Nanobody variants against ribosomal protein bS20

A lysine stands out at this site, a lone charge among the leucines, alanines and neutral polar residues of two helices and their adjoining loops. The target is small ribosomal subunit protein bS20 from an unclassified Candidatus Omnitrophota bacterium, and the binder is a 124-residue nanobody. Computation, rather than experiment, supplies every structure and outcome here.

Target sequence: MPNTRSAYRQLKKSRKRAQRNKAVRSELKTRIKKMKKLLAENKLQEAEEYFRIVEKRLMQAASKNIIHKNKASRHISRLHTLLNQARNPSTN

Starting nanobody: QVQLQESGGGLVQAGGSLRLSCATSTHLSNFNAFAWFRQAPGKEREFVAVLRRRLESTDYANSVKNRFTISRDNAKNTVYLQMNSLKPEDTAVYYCAASRILNAGRDESQYDNWGQGTQVTVSS

Modelled complex:
């Protein structure tokens, strides 16, 4: 029976997806903040390892259209530049 | 040469508030970090607070945490120190400093641009 395709079920799916996407955007904000905190504390090895995690999550979110790919690329580029400058302070 | 000029110091009773200002002769974007240090008579200069511009992070000495707030206004090229719940122990000359080091912290040797200081006196 096609009542499994009712308008109510489509609305419920859309709301669930919206909740999930909002949670991902919040997670990304938190991860970027943590990356900057690691750099501020001069924890360079931890920051380098964590950068790979943040980069992966940003790219995954962009591939799912949760954030725009340009926003993901900009965040990745900016974090990578900060990491490089923290590793090589004479180039600041 | 970049110039830093502190203002806003003075005499205040314990429990009171002051806001210090540090005007720079250049855009704040030329530096990565801004800090406040203070020196009481007969003591070594000590760290108070730092604002790291690009890392969007701050740090405070334990003695001032939750009472002092460092902030900035890019349009006015000015850094601030809001000092609340002042104590006689906060009496000192307060210095503004700036650094091109991305993650500059509590070590005063990381700062190569300094103001001349402003006196804060907290009476009981």
């Amino acid at each position: 029976m096609p009542n499994t395709r009712s308008a109510y079920r489509q609305l419920k799916k859309s709301r669930k997806r919206a909740q999930r996407n909002k949670a991902v955007r919040s997670e990304l904000k938190t991860r970027i903040k943590k990356m900057k905190k690691l750099l501020a504390e001069n924890k360079l090895q931890e920051a380098e390892e964590y950068f790979r995690i943040v980069e992966k999550r940003l790219m995954q979110a962009a591939s799912k259209n949760i954030i725009h790919k340009n926003k993901a690329s900009r965040h990745i580029s900016r974090l990578h530049t900060l990491l490089n400058q923290a590793r090589n302070p004479s180039t600041n | 040469q970049v110039q830093l000029q502190e203002s806003g110091g003075g005499l205040v009773q314990a429990g009171g508030s002051l806001r210090l200002s540090c005007a720079t002769s250049t855009h704040l974007s030329n530096f990565n970090a801004f800090a406040w240090f203070r020196q009481a008579p007969g003591k070594e200069r000590e760290f108070v607070a730092v604002l790291r511009r690009r890392l969007e992070s701050t740090d405070y000495a334990n003695s001032v945490k939750n009472r002092f707030t460092i902030s900035r206004d890019n349009a006015k090229n000015t850094v601030y120190l809001q000092m609340n719940s002042l104590k006689p122990e906060d009496t000192a000359v307060y210095y503004c400093a700036a650094s091109r080091i991305l993650n500059a912290g509590r070590d005063e040797s990381q700062y190569d641009n300094w103001g001349q200081g402003t006196q804060v006196t907290v009476s009981s």

Numbering runs sequentially along each chain and follows no antibody scheme. At the start, the binder's CDR2 (R52, R54, L55, E56) meets target K36, L39, A40, L82 and Q85, while its CDR3 (L102, N103) meets target L39, A40, N42, L82, Q85 and A86. Each variant is built on, and compared with, the parent sequence, meaning the best design so far. All edits are in the binder.

Variant 1. D112->A changes a CDR3 aspartate that has no stable contact with the target. When it comes to this edit, predicted binding gets better. A112 packs against target N92, the last residue of the chain. Binder R100 and I101 also settle against N92, and R100 gains a backbone hydrogen bond to target S90. Removing the carboxylate may let the target's tail, whose end is also negative, lie closer to CDR3. This becomes the parent sequence.

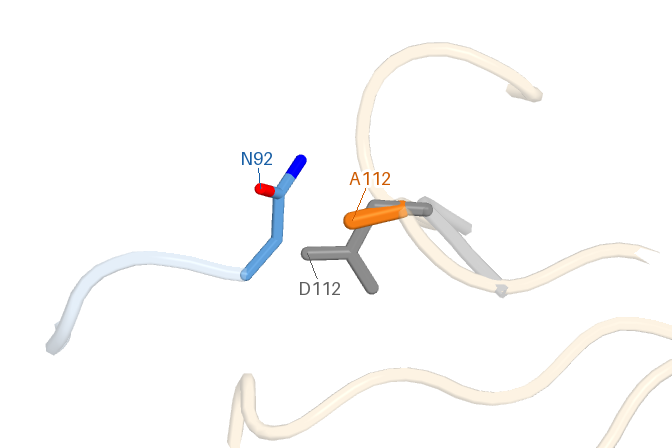
D112->A beside target N92, with the old side chain in gray, the new one in orange and target residues in blue. Only one of the repeated predictions is pictured each time, with dashes for its possible hydrogen bonds; the text goes by what most predictions agree on, which may be fewer bonds.

Variant 2. I101->F replaces the CDR3 isoleucine that rests on target N92. What happens to predicted binding is that it goes down sharply. No reliable pose emerges, so the cause is uncertain, but a rigid aromatic ring may be too bulky for the space beside the tail. I101 stays.

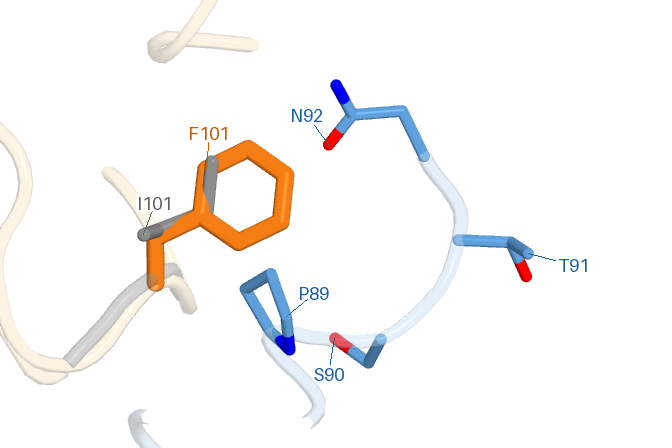
I101->F with target P89, S90, T91 and N92.

Variant 3. S109->N alters a CDR3 serine whose backbone hydrogen-bonds to target N92. The edit seems to leave predicted affinity intact. N109 makes the same bond, as expected of a main-chain contact that either small polar residue can supply. The parent sequence keeps S109.

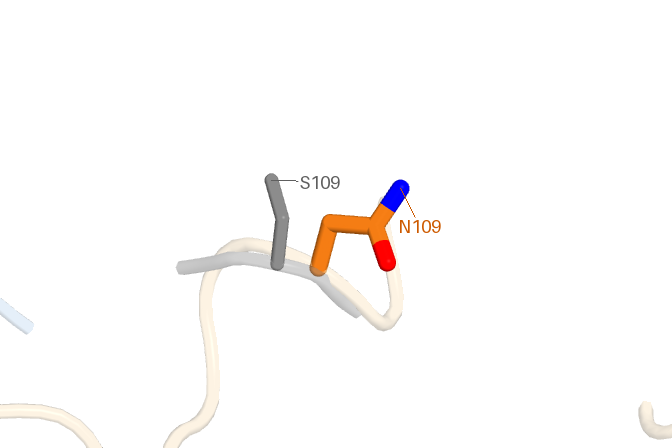
S109->N, with no target residue near enough to be drawn.

Variant 4. N103->G removes a CDR3 side chain that lies against target A40 and hydrogen-bonds to both N42 and the backbone of L39. On the matter of this edit, modelled binding suffers badly, and the nanobody has no dependable placement. Glycine has no amide to offer those polar partners, and it may also loosen the loop. The edit is dropped.

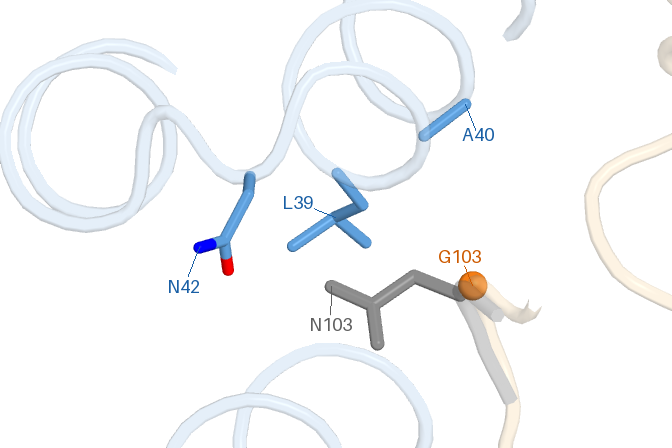
N103->G with target L39, A40 and N42.

Variant 5. R54->Y exchanges a CDR2 arginine that leans on target L82 and hydrogen-bonds to Q85. A quick pass on the prediction says it hurts binding a great deal. The complex has no trustworthy pose. Tyrosine can form hydrogen bonds too, but its stiff ring probably cannot follow the path a flexible chain takes across L82 to Q85. The parent sequence is unchanged.

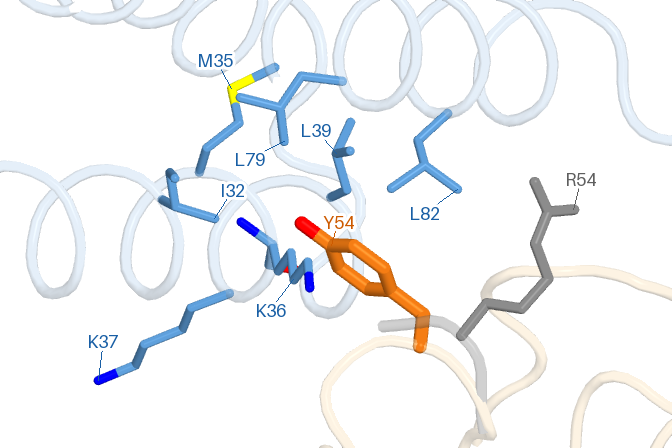
R54->Y laid onto the parent pose, with target residues including K36, L39, L79 and L82.

Variant 6. L55->E puts a charge in place of the CDR2 leucine nestled among target L39, A40 and L82. The computed interface is likely far worse than that of the parent sequence, and no convincing pose is found. Although lysines lie nearby, the immediate partners are nonpolar and would offer a carboxylate little in return for the water it sheds. L55 is kept.

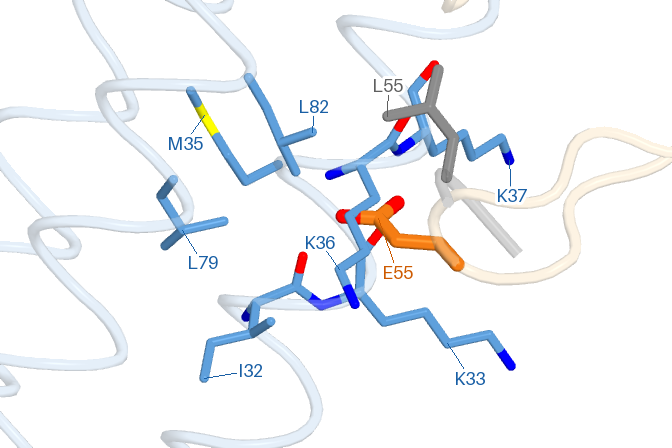
L55->E laid onto the parent pose, with target residues including M35, K36, K37 and L82.

Variant 7. S99->H enlarges a CDR3 serine that only grazes target N92. When it comes to this edit, predicted binding gets worse. H99 finds no lasting partner, and the binder loses the R100 backbone bond to target S90, along with the I101 packing and S109 backbone bond at target N92. The ring seems to disturb the way the loop holds the tail. S99 remains.

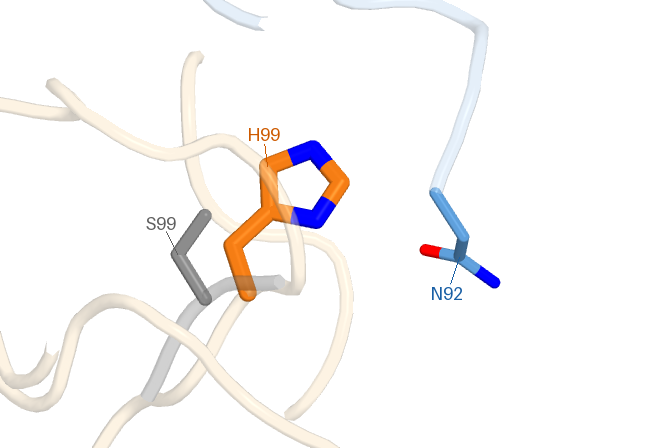
S99->H with target N92.

Variant 8. L102->I reshapes the CDR3 leucine that sits on target L82, Q85 and A86. What happens to modelled binding is that it stays about put. I102 covers the same residues. Binder L55 picks up target K36 and binder I101 picks up P89, while the R100 bond to S90 and the N103 packing on A40 disappear. This helical face apparently accepts either aliphatic shape. The parent sequence retains L102.

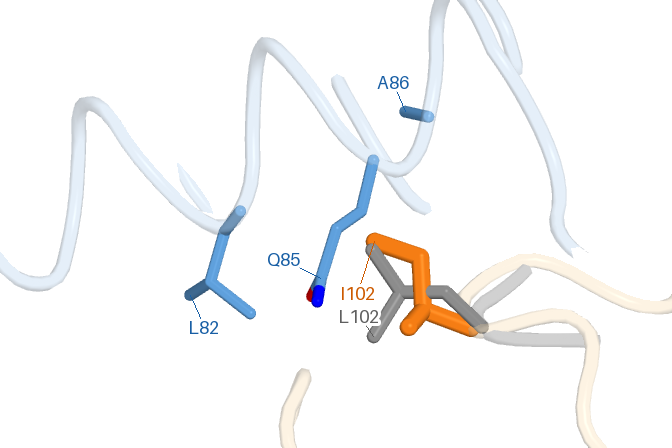
L102->I with target L82, Q85 and A86.

Variant 9. R52->L/R54->Q replaces two CDR2 arginines, the first touching target A40 and the second lying on L82 with a hydrogen bond to Q85. The pair seems to enhance predicted affinity greatly. L52 and Q54 preserve those contacts, and binder L55 now also packs against target K36. Leucine suits the methyl group of A40, and glutamine offers a flexible polar chain, so the same contacts come without two positive charges facing a basic protein. That may explain the gain, though neither edit can be credited alone. Both enter the parent sequence.

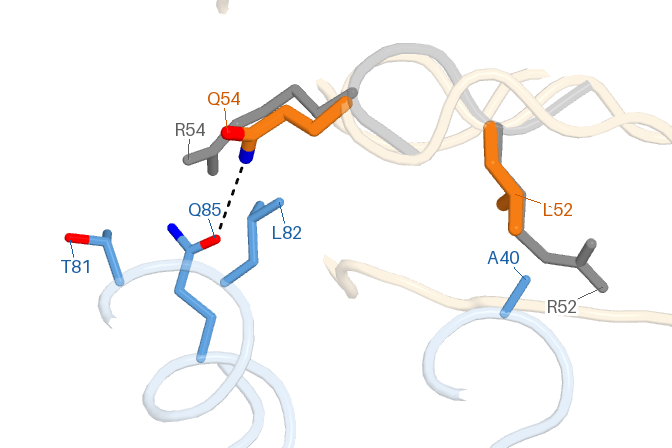
R52->L/R54->Q with target A40, T81, L82 and Q85.

Variant 10. L55->E/Q110->M changes the leucine now touching target K36, L39, A40 and L82, together with a CDR3 glutamine that brushes N92. On the matter of this pair, predicted binding suffers severely, with no credible pose. L55->E was similarly damaging by itself on the earlier parent, so a charge in the nonpolar patch could account for the result. The effect of M110 is unknown. Neither edit is kept.

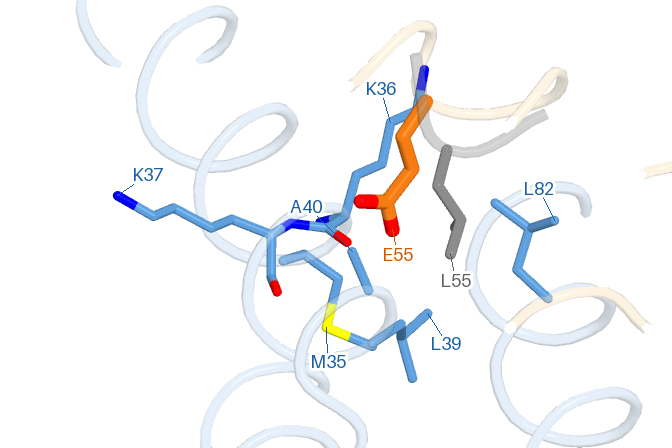
L55->E laid onto the parent pose, with target M35, K36, K37, L39, A40 and L82.

Variant 11. S99->Q/Q110->L alters two CDR3 residues that each make only glancing contact with target N92. A quick pass suggests heavy harm to predicted binding. The nanobody docks differently, with Q99 hydrogen-bonding to the backbone of target A40 and L110 lying against K36 and L82. These new contacts evidently do not make up for the old arrangement. A larger residue at 99 was unfavorable before, but the two edits cannot be separated here. The parent sequence stands.

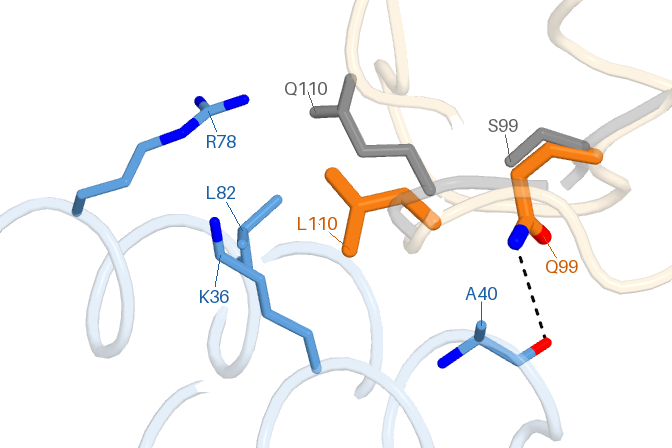
S99->Q/Q110->L, with the parent nanobody laid onto the variant's pose and target K36, A40, R78 and L82 drawn.

Variant 12. Q110->L/A112->D changes the glutamine at the fringe of target N92 and returns the alanine packed against N92 to aspartate. The modelled interface is likely much worse than that of the parent sequence, and the pose is unresolved. Restoring the carboxylate plausibly undoes the gain of variant 1. L110 may contribute too, although it is never tested alone. Both edits are discarded.

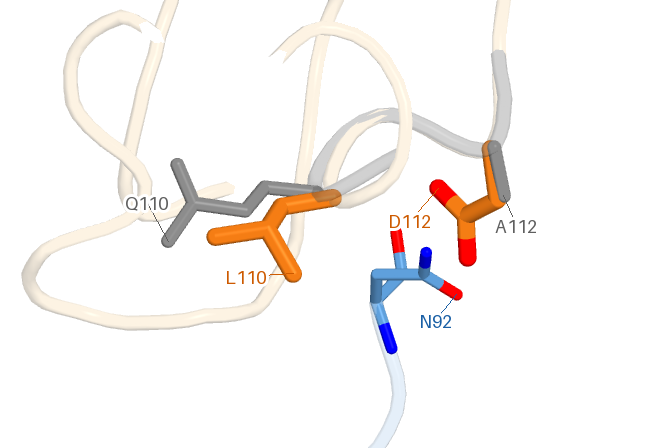
Q110->L/A112->D laid onto the parent pose, with target N92.

Variant 13. I101->A trims the isoleucine that lies against target N92. When it comes to this edit, computed binding gets worse. A101 loses that packing and only skims target S90. Taken with the larger loss for phenylalanine, this suggests that the tail needs a side chain of intermediate size to rest on. I101 is retained.

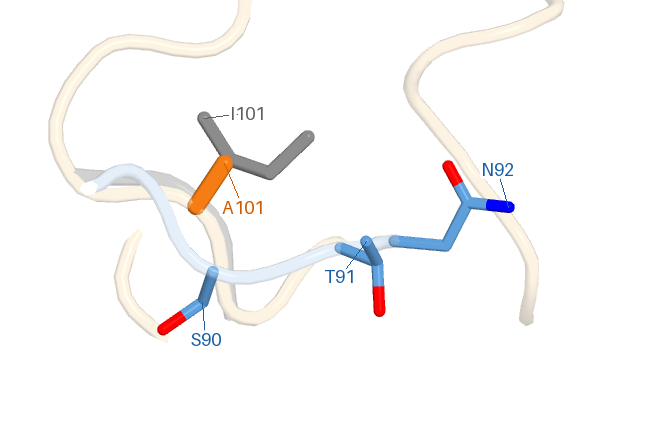
I101->A with target S90, T91 and N92.

Variant 14. N103->L swaps the asparagine that touches target A40 and bonds to L39 and N42 for a nonpolar residue of similar size. What happens to predicted binding is that it drops steeply. L103 still meets A40 but forms neither hydrogen bond, and binder L52 and A112 lose their packing on target A40 and N92, respectively. Since glycine and leucine both fare poorly, the amide probably matters more than the bulk. N103 stays.

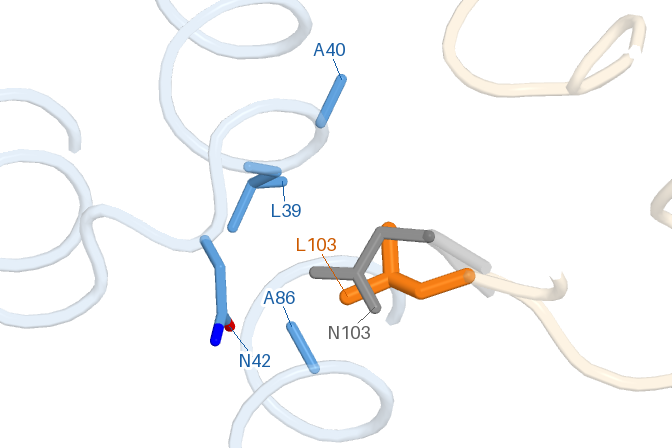
N103->L with target L39, A40, N42 and A86.

Variant 15. L102->V shortens the leucine spanning target L82, Q85 and A86. The edit seems to leave modelled affinity roughly intact. V102 keeps Q85 and A86 but no longer reaches L82. Binder I101 gains target P89, binder Q110 gains a backbone bond to N92, and N103 again loses its packing on A40. These small shifts may offset one another. The parent sequence still carries L102.

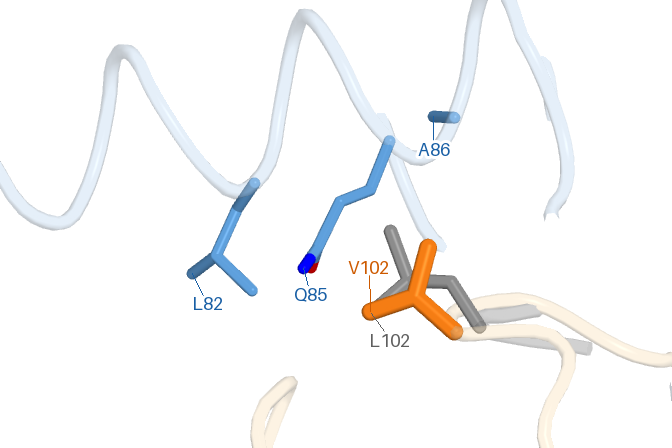
L102->V with target L82, Q85 and A86.

Variant 16. E56->W/S109->R replaces the CDR2 glutamate that forms a salt bridge with target K36, and the serine whose backbone bonds to N92. On the matter of this pair, expected binding suffers greatly, and no firm pose is obtained. Tryptophan cannot balance the lysine's charge, while arginine adds bulk and positive charge near a basic target. Either could be responsible, and neither is adopted.

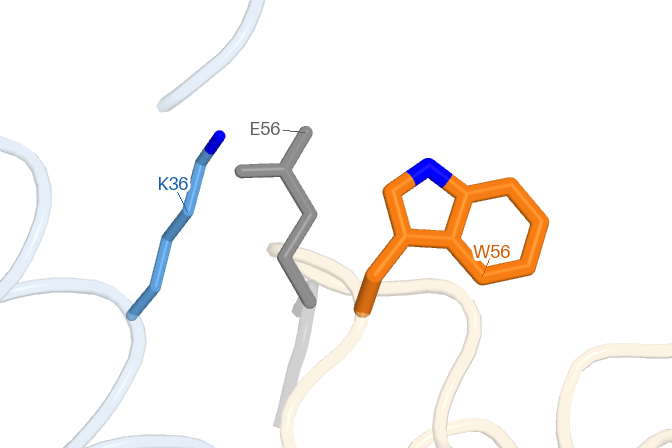
E56->W laid onto the parent pose, with target K36.

Variant 17. L55->Y brings an aromatic ring to the position enclosed by target K36, L39, A40 and L82. A quick pass points to a large loss of predicted binding. The model settles on no reliable complex. The patch between the helices may be too tight for tyrosine, and its hydroxyl, like the glutamate tried earlier, would be poorly served by nonpolar neighbors. L55 remains.

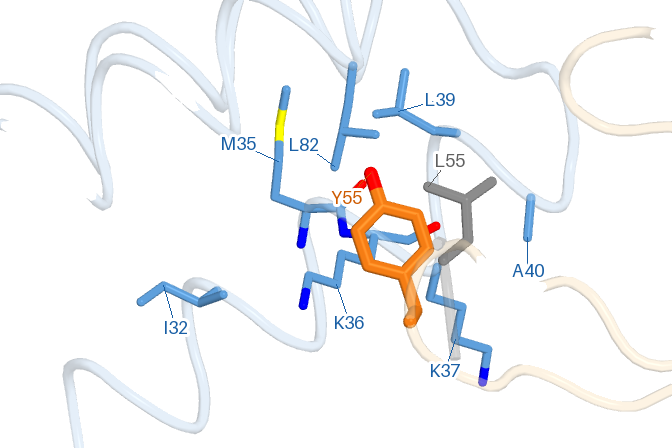
L55->Y laid onto the parent pose, with target residues including K36, L39, A40 and L82.

The best design overall is variant 9, which carries R52->L/R54->Q/D112->A relative to the start. Its interface is confidently modelled, and its predicted binding is far better than that of the starting nanobody.

Final nanobody: QVQLQESGGGLVQAGGSLRLSCATSTHLSNFNAFAWFRQAPGKEREFVAVLLRQLESTDYANSVKNRFTISRDNAKNTVYLQMNSLKPEDTAVYYCAASRILNAGRDESQYANWGQGTQVTVSS

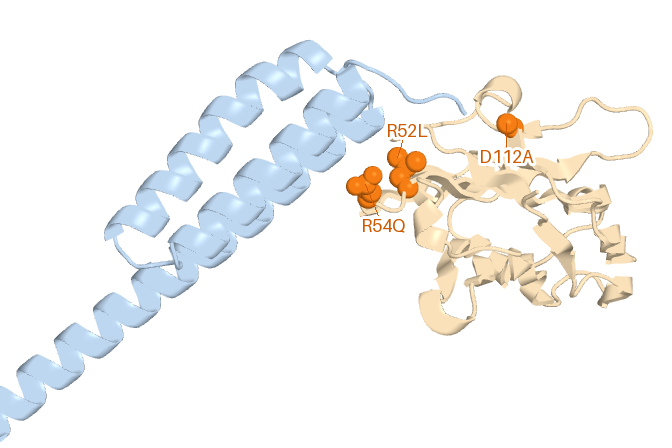
The final complex, with the target in pale blue, the binder in pale orange and the side chains that differ from the start as orange spheres.

On the target's helices, the predictions favor aliphatic packing bordered by well-placed polar groups. Binder position 55 wants leucine against target K36, L39, A40 and L82, and position 102 accepts leucine, isoleucine or valine over Q85 and A86. Position 103 wants asparagine, whose amide can reach N42 and the L39 backbone. Leucine at 52 and glutamine at 54 are favored as a pair over two arginines, serving A40, L82 and Q85. Glutamate at 56 complements K36, though its contribution is never isolated.

At the target's tail, the predictions favor isoleucine at binder 101, alanine at 112 and a small serine at 99, leaving the backbone of binder 100 and 109 free to bond with target S90 and N92. They disfavor aromatic rings at 54, 55, 99 and 101, negative charge at 55 and 112, trimming 101 to alanine, and losing the amide at 103.